Mutating a nanobody against a Ruegeria acyl-CoA thioesterase

The surface this nanobody covers on its target, an acyl-CoA thioesterase from an unclassified Ruegeria, consists of a helix near the end of the chain, the tip of another helix and the loops around them. It mixes hydrophobic side chains with polar and charged ones.

Target sequence, possibly one domain of the protein: MNEQKFRISKHYEPIKATDLRGYGVPEPWNFGVGFRATFGDLDAQNHVSNVKCLRWIEAFRMAYLRAYGWPEYATPGANLMVIRRFQIDYLKPVHLDDDVIVTGRTVQVGRSSCTMEYAIWGNGQIATASAVLVFLDQHGTKSDLPGTLRPLMIEWDGAQPR

Starting nanobody: QVQLQESGGGLVQTGGSLRLSCKASGRWFSIVVVAWSRQAPGKQREFVASIVIRSGKAYYSGSVKGRFTVSRDNAKETVYLQMNDLKPEDSAVYYCAALVPVGGPDSRQVYIYWGRGTQVTVSS

Computed backbone of the complex, before any changes:
């Protein structure tokens, strides 16, 4: 039985909505980043470690925050983003040399926090996740969302204000 | 490709008002958001207000909400920041920034074009 492996042409950089459609990723997912599972990602059972999904989502989030108008994220002197809550459902295994796409969107925004949803794609959905992000100044005090995150999360992702 | 020119800064007494202008040249309808930020000596640049050019929807930091109003005039390709009830802690260099999508209208990435800044000083 011949089954074509899920493959993408770009890794570790943003993927725009029209290209996501071409990979079979449906709306409302309009921003993504691609990755490839390597030998160092395997666990003792020769599967890609569940922890690697969290690492992929973290790398996606860096690209997302910078693209949505906070280019200073994760540079010296910038305000901080911390995860208050994270939930992930593992739907399918990932194997050596698989390509995956992480997509994400903001569904709710508050003054100093937001809720994001994520999905990981290969041959269909690999995983789904959600996170509550909290934004802090350098003293650890809650701050307004940095830069233009708030208007772009609302305008581009349809995030609901609280 | 986008050039921004701030004007309207100056010295004003506590409780006073000032109106800043941010004139854009080039690619006005490609701008998604214009944002105002400010930087006081020894502090990091902080968000003040923003406006979505297409819809006119405005957003404010907690420290200025209710006192400042951002607006845009499409015909003049200009964004305004009306600052009322000014306080000494509002003293800063105010910058406007234009956010323009990279690589077309469906891109979810922006270039940020910054103005040169205009000084606002609020005296006691």
């Amino acid at each position: 039985m011949n089954e074509q492996k899920f493959r993408i042409s770009k890794h570790y950089e943003p993927i725009k909505a029209t290209d996501l459609r071409g990979y079979g990723v449906p709306e409302p997912w309009n921003f993504g980043v691609g990755f490839r599972a390597t030998f160092g990602d395997l666990d003792a059972q020769n599967h890609v470690s569940n922890v690697k999904c969290l690492r992929w989502i973290e790398a996606f989030r860096m690209a997302y925050l910078r693209a949505y108008g906070w280019p200073e994220y994760a540079t010296p002197g910038a305000n901080l983003m911390v995860i208050r809550r994270f939930q992930i459902d593992y739907l399918k295994p990932v194997h050596l040399d698989d390509d995956v796409i992480v997509t994400g969107r903001t569904v709710q925004v508050g003054r100093s926090s937001c809720t994001m949803e994520y999905a990981i794609w290969g041959n269909g959905q690999i995983a789904t996740a959600s996170a509550v992000l909290v934004f802090l100044d350098q003293h650890g005090t809650k701050s307004d969302l940095p830069g233009t995150l708030r208007p772009l999360m609302i305008e581009w992702d349809g995030a609901q204000p609280r | 490709q986008v050039q921004l020119q701030e004007s309207g800064g100056g010295l004003v007494q506590t409780g006073g008002s000032l109106r800043l202008s941010c004139k854009a040249s080039g690619r006005w309808f490609s701008i998604v958001v214009v944002a105002w930020s400010r930087q006081a000596p020894g502090k990091q640049r902080e968000f003040v207000a923003s406006i979505v050019i297409r819809s006119g929807k405005a957003y404010y930091s907690g420290s200025v909400k209710g006192r400042f109003t951002v607006s845009r005039d499409n015909a003049k390709e200009t964004v305004y920041l009306q600052m009322n009830d000014l306080k000494p802690e509002d003293s800063a260099v105010y910058y406007c920034a234009a956010l323009v999508p990279v690589g077309g209208p469906d891109s979810r990435q922006v270039y940020i074009y910054w103005g040169r800044g205009t000084q606002v000083t609020v005296s006691s």

Residues are numbered sequentially along each chain, not by an antibody scheme. Every structure and outcome here is computed by a model, and none is measured. Each candidate is made from the best design so far, called the parent, and compared with it. All mutations are in the nanobody.

1. Q: What does L99Q, in CDR3, do to the starting design? A: The candidate is far less likely to bind, by the model, and the parent stays. Leucine rests against the target's T148, whereas with glutamine the model finds no reliable complex. A longer side chain ending in a polar amide may fit this spot poorly.

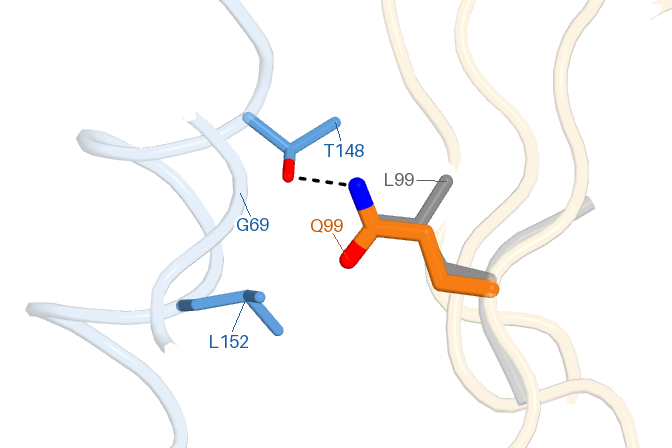
L99Q beside the target's G69, T148 and L152, with the old side chain gray, the new one orange and target residues blue. Throughout, dashed lines are the polar contacts of just the one model drawn; only those that persist from model to model count as bonds in the text.

2. Q: How do L99Y and V110M fare together in CDR3? A: They rank far lower and are dropped. In the parent, L99 touches the target's T148 and V110 lies against its W156. Both replacements are larger, and the nanobody no longer has a dependable placement. Crowding is plausible, but either mutation could be responsible.

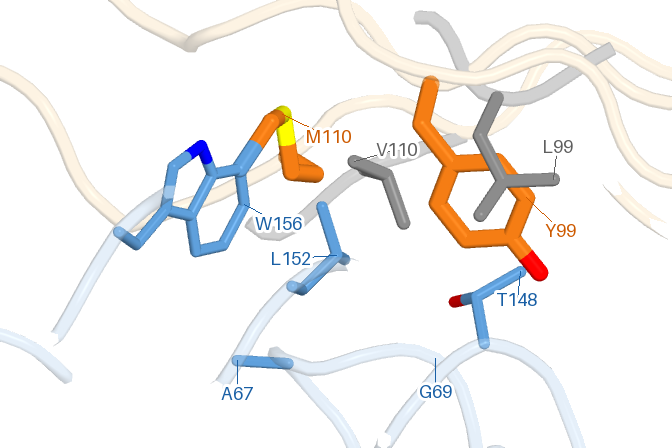
L99Y and V110M near the target's A67, T148, L152 and W156.

3. Q: What follows from Y59E in CDR2 with D106S in CDR3? A: Predicted binding is much weaker, so neither is kept. The Y59 ring lies across the target's helical R150, P151 and I154, while D106 only grazes the target's T18. The candidate cannot be docked with confidence. Trading a broad ring for a carboxylate is the likelier cause, though the pairing leaves that unproven.

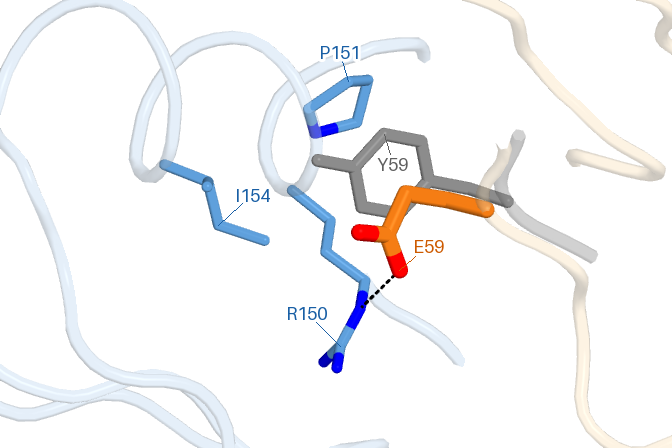
Y59E with the target's R150, P151 and I154.

4. Q: What happens with G103D and Q109V, both in CDR3? A: This candidate ranks higher and becomes the parent. Valine covers the target's P14 and A67, as glutamine did, and may suit those nonpolar partners better. G103 had no stable contact, and aspartate just brushes the target's K16. The nanobody's R54 also loses its salt bridge to the target's E155, so that bridge appears dispensable. Neither mutation can be credited alone.

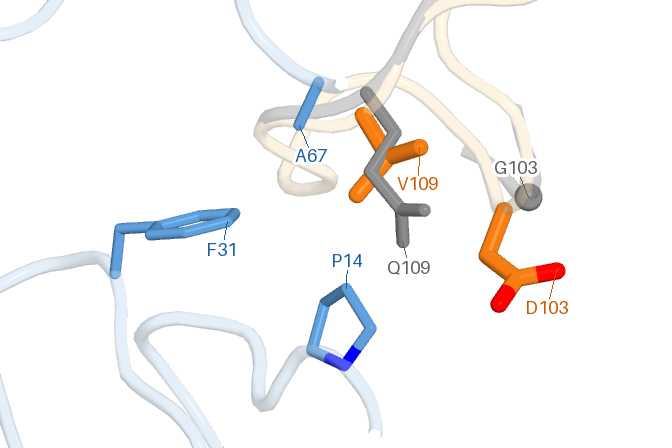
Q109V and G103D with the target's P14, F31 and A67.

5. Q: How does the CDR3 pair L99I and R108P compare? A: It is predicted to bind far more weakly and is discarded. The parent's L99 meets the target's T148 and L152. Its R108 lies against the target's N30, F31 and W156, hydrogen-bonds to the W156 backbone and forms a salt bridge with D157. No trustworthy complex remains. Proline lacks arginine's reach and charge, although isoleucine's branching close to the backbone could also matter.

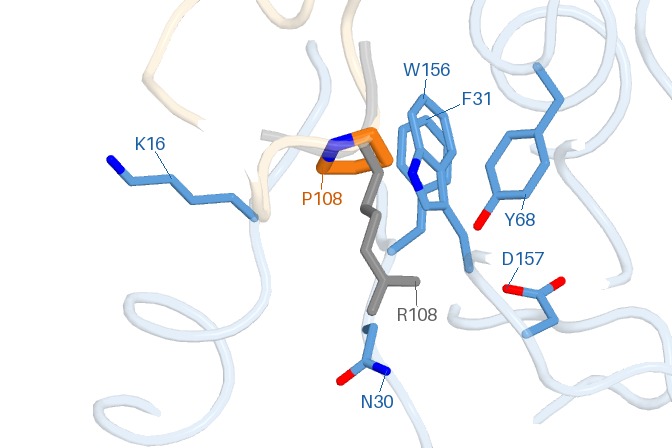
R108P among the target's N30, F31, W156 and D157.

6. Q: What is the effect of V33A in CDR1? A: The ranking falls steeply, and valine stays. V33 makes only glancing contact with the target's T148 and L152, yet alanine leaves the binding arrangement uncertain. Such light contacts do not explain the size of the loss. Valine may also support the nanobody's own loops.

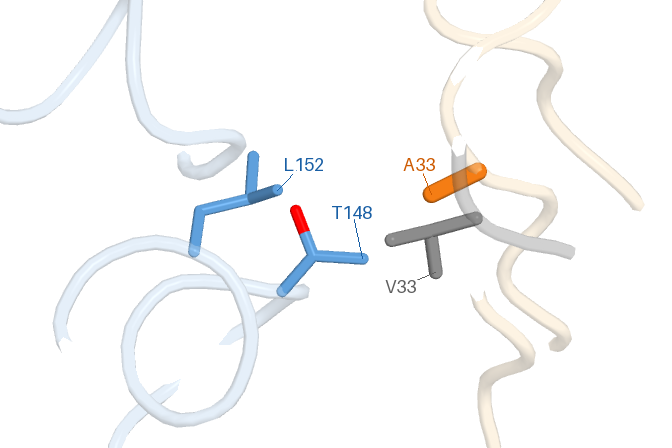
V33A beside the target's T148 and L152.

7. Q: Where do L99M and V110I leave the design? A: By the model, it is much less likely to bind, and the parent is unchanged. L99 sits against the target's T148 and L152. V110 touches the target's W156, and its backbone hydrogen-bonds to that of the target's A67. Both replacements are hydrophobic, yet the model cannot settle on a complex, suggesting that shape matters at one or both positions.

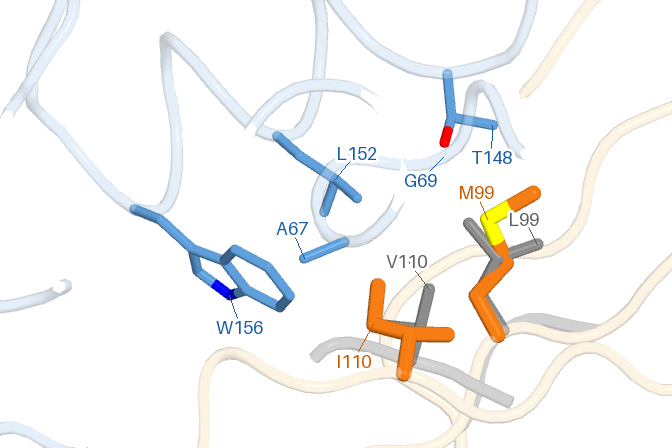
L99M and V110I near the target's A67, T148, L152 and W156.

8. Q: What about L99D with V109L? A: The pair ranks lower and is not carried forward. Aspartate touches and hydrogen-bonds to the target's T148 but gives up leucine's contact with L152. L109 covers the target's P14 and A67, as valine did. Elsewhere, the nanobody's V33 settles against the target's T148 and L152, its D106 hydrogen-bonds to T18, and its R108 leaves F31. Placing a charge near nonpolar surface may cost more than the new bonds repay, but neither mutation is isolated.

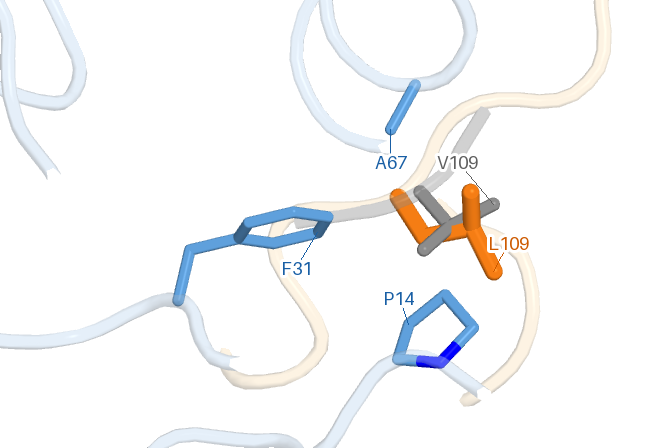
V109L with the target's P14, F31 and A67.

9. Q: How does Y59I fare by itself? A: It is predicted to bind much more weakly, so tyrosine remains. The parent's packing against the target's R150, P151 and I154 gives way to an unreliable placement. Hydrophobicity alone seems insufficient. A flat ring spanning this face of the helix would explain the results with both isoleucine and glutamate.

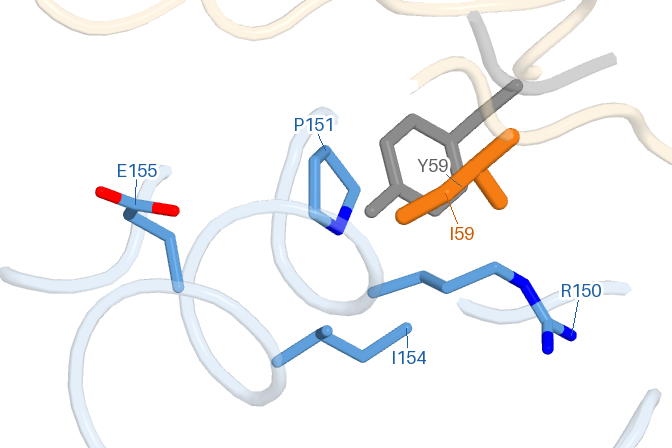
Y59I facing the target's R150, P151, I154 and E155.

10. Q: What does V34L do in CDR1? A: The candidate is predicted to bind more tightly and is the new parent. Neither valine nor leucine holds a lasting contact with the target, but the nanobody's framework residue F47 now meets the target's G147. The benefit is probably indirect, perhaps through altered packing inside the nanobody.

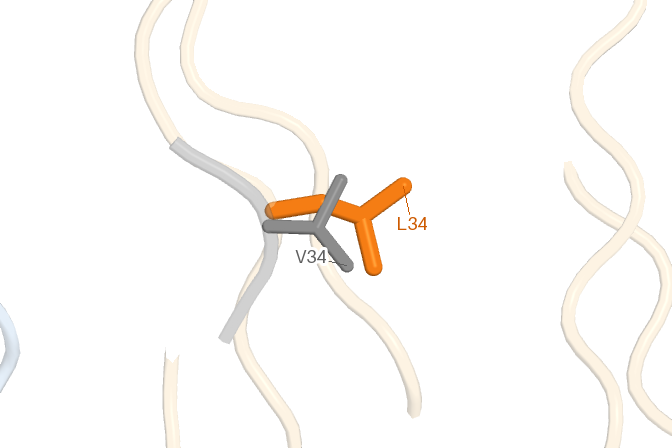
V34L, with no target residue near enough to be drawn.

11. Q: What comes of S107E and R108L in CDR3? A: They rank much lower and are left behind. S107 only skims the target's K16 and W156, whereas R108 packs against that tryptophan and pairs with the target's D157. The candidate yields no credible complex. Leucine cannot form the salt bridge, and glutamate adds negative charge nearby, so either or both may hurt.

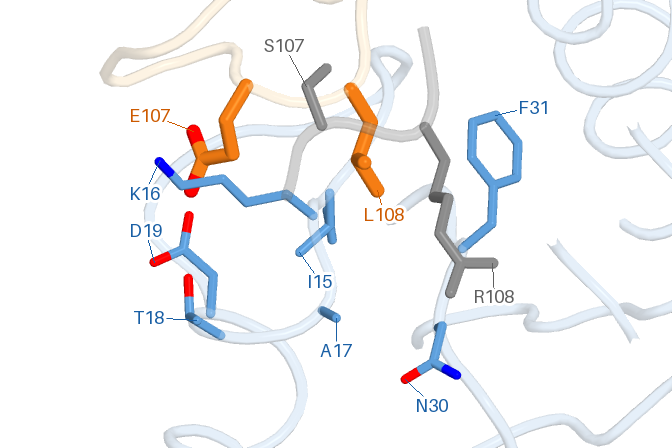
R108L and S107E, laid onto the earlier design's pose, near the target's K16, T18, N30 and F31.

12. Q: How do S50T and K57R compare in CDR2? A: The ranking is about level, and the parent is retained. Threonine turns serine's faint touch on the target's P151 into packing. Arginine forms a salt bridge with the target's E155, which lysine hardly reached, and the nanobody's R108 gains a hydrogen bond and packing with the target's Y68. However, the nanobody's Q44 and F47 stop packing against the target's G77 and G147, respectively. Gains and losses may cancel.

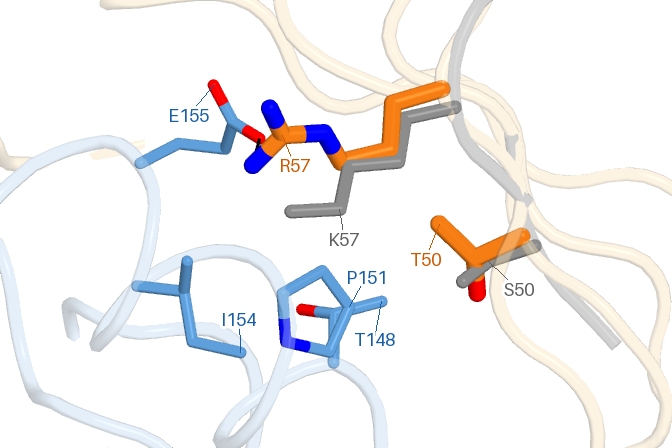
S50T and K57R with the target's P151, I154 and E155.

13. Q: What results from K57N with R108V? A: This candidate is far less likely to bind, by the model, and is set aside. Its placement is uncertain. K57 lies only lightly against the target's I154 and E155, so suspicion falls on losing R108 and its bonds to the target's W156 and D157. Every replacement of that arginine so far accompanies a large drop, though always with a second mutation.

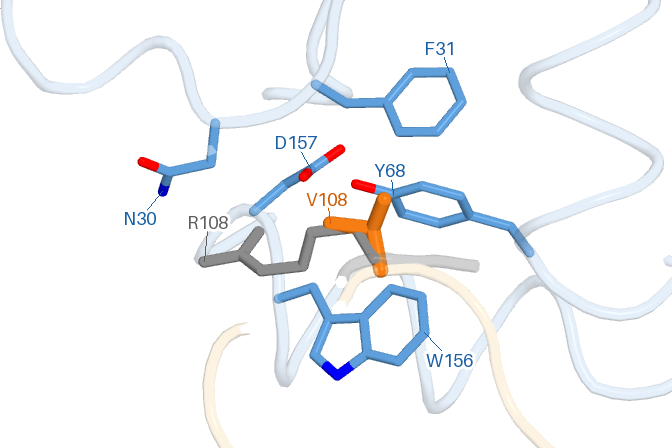
R108V among the target's N30, F31, W156 and D157.

14. Q: What does A35V change in CDR1? A: Predicted binding weakens sharply, and alanine stays. A35 scarcely reaches the target's T148, but with valine no convincing complex emerges. The old contact explains little. There may be no room for a branched side chain, either against the target or within the nanobody.

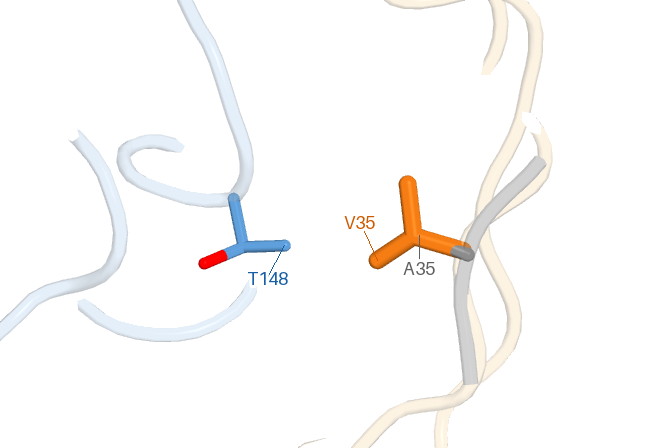
A35V beside the target's T148.

15. Q: How does S55T in CDR2 fare with L99G in CDR3? A: The candidate ranks far higher and takes over as parent. Position 55 has no stable target contact before or after, and glycine gives up leucine's contact with the target's T148. The nanobody's F47 also leaves the target's G147. Meanwhile, its framework Q44 gains hydrogen bonds to the target's N79 and Q138 backbone, and packs against Q138. Removing bulk at 99 may let the nanobody seat differently. That fits the poorer results with other side chains there, but S55T could contribute too.

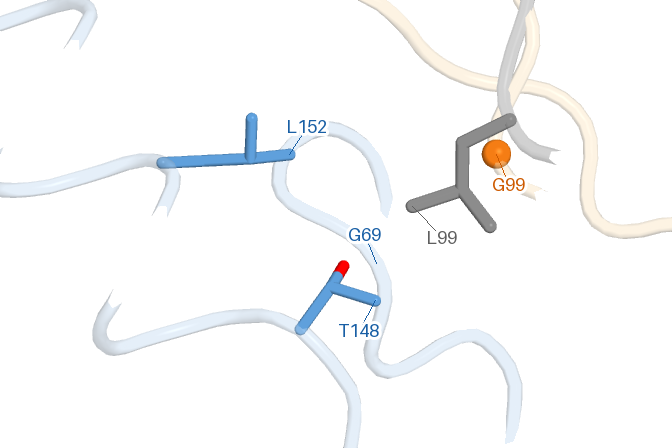
L99G near the target's G69, T148 and L152.

16. Q: What happens when D103G and V109Q restore the starting residues at those positions? A: The ranking hardly moves, and the parent keeps D103 and V109. Either residue at 103 just brushes the target's K16, and either at 109 covers its P14 and A67. The advantage seen in candidate 4 therefore seems to depend on the rest of the design.

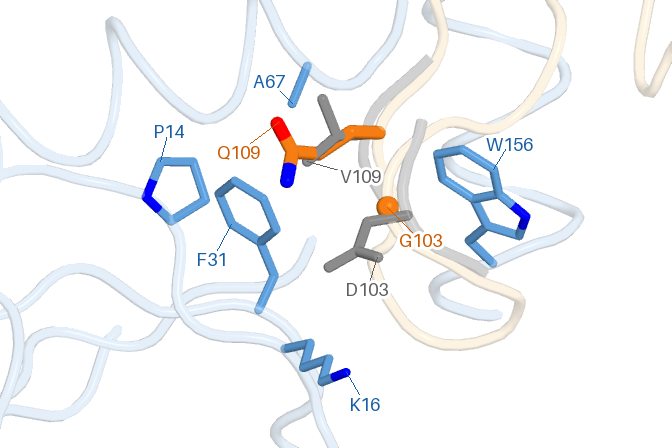
V109Q and D103G with the target's P14, K16 and A67.

17. Q: What is the result of S107V and I112V in CDR3? A: The pair is predicted to bind far more weakly and is not adopted. Neither residue at 107 stays in contact with the target. I112 spans the target's G69 and P71, while the shorter valine reaches only G69. The nanobody's Q44 also loses its hydrogen bond to the target's Q138 backbone. Lost reach may be the cause, although valine at 107 could distort the loop.

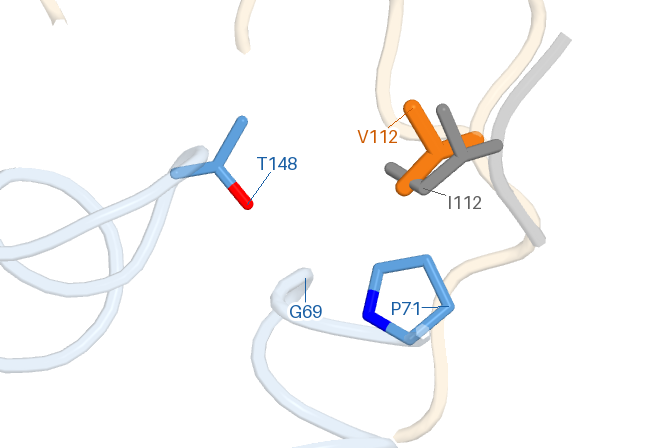
I112V with the target's G69, P71 and T148.

The best design overall is candidate 15, which carries V34L, S55T, L99G, G103D and Q109V. It ranks far higher than the start, and its interface is predicted with confidence.

Final nanobody: QVQLQESGGGLVQTGGSLRLSCKASGRWFSIVVLAWSRQAPGKQREFVASIVIRTGKAYYSGSVKGRFTVSRDNAKETVYLQMNDLKPEDSAVYYCAAGVPVDGPDSRVVYIYWGRGTQVTVSS

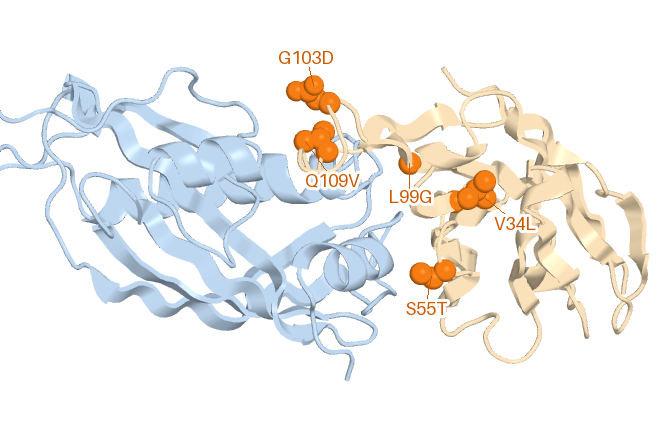
The whole final complex, with the target pale blue, the nanobody pale orange and side chains that differ from the start as orange spheres.

Against this target, the predictions favor covering the helix from R150 to D157 with closely fitting side chains. That means an aromatic ring at nanobody position 59 over the target's R150, P151 and I154, and valine at 33 against its T148, P151 and L152. Single mutations support both choices. The nanobody's V32 and V52 add packing on the target's L152 and E155, respectively.

In CDR3, the favored residues are arginine at 108 for the target's W156 and D157, valine at 110 for its A67, L152 and W156, and isoleucine at 112 for its G69 and P71, though this evidence comes from paired mutations. Position 109 accepts valine or glutamine. The framework also carries the interface: Q44 hydrogen-bonds to the target's loops at G77 to N79 and Q138, while S61 and G62 meet its D144.

Near the target's T148, the predictions favor little bulk, with alanine at 35 and glycine at 99, the latter tested only alongside T55. Leucine at 34 helps without a steady contact of its own. The changes to avoid are enlarging 35 or 110, shrinking 33 or 112, restoring bulk at 99, and removing the ring at 59 or the arginine at 108. A salt bridge to the target's E155 appears optional, and new contacts alone do not guarantee tighter predicted binding.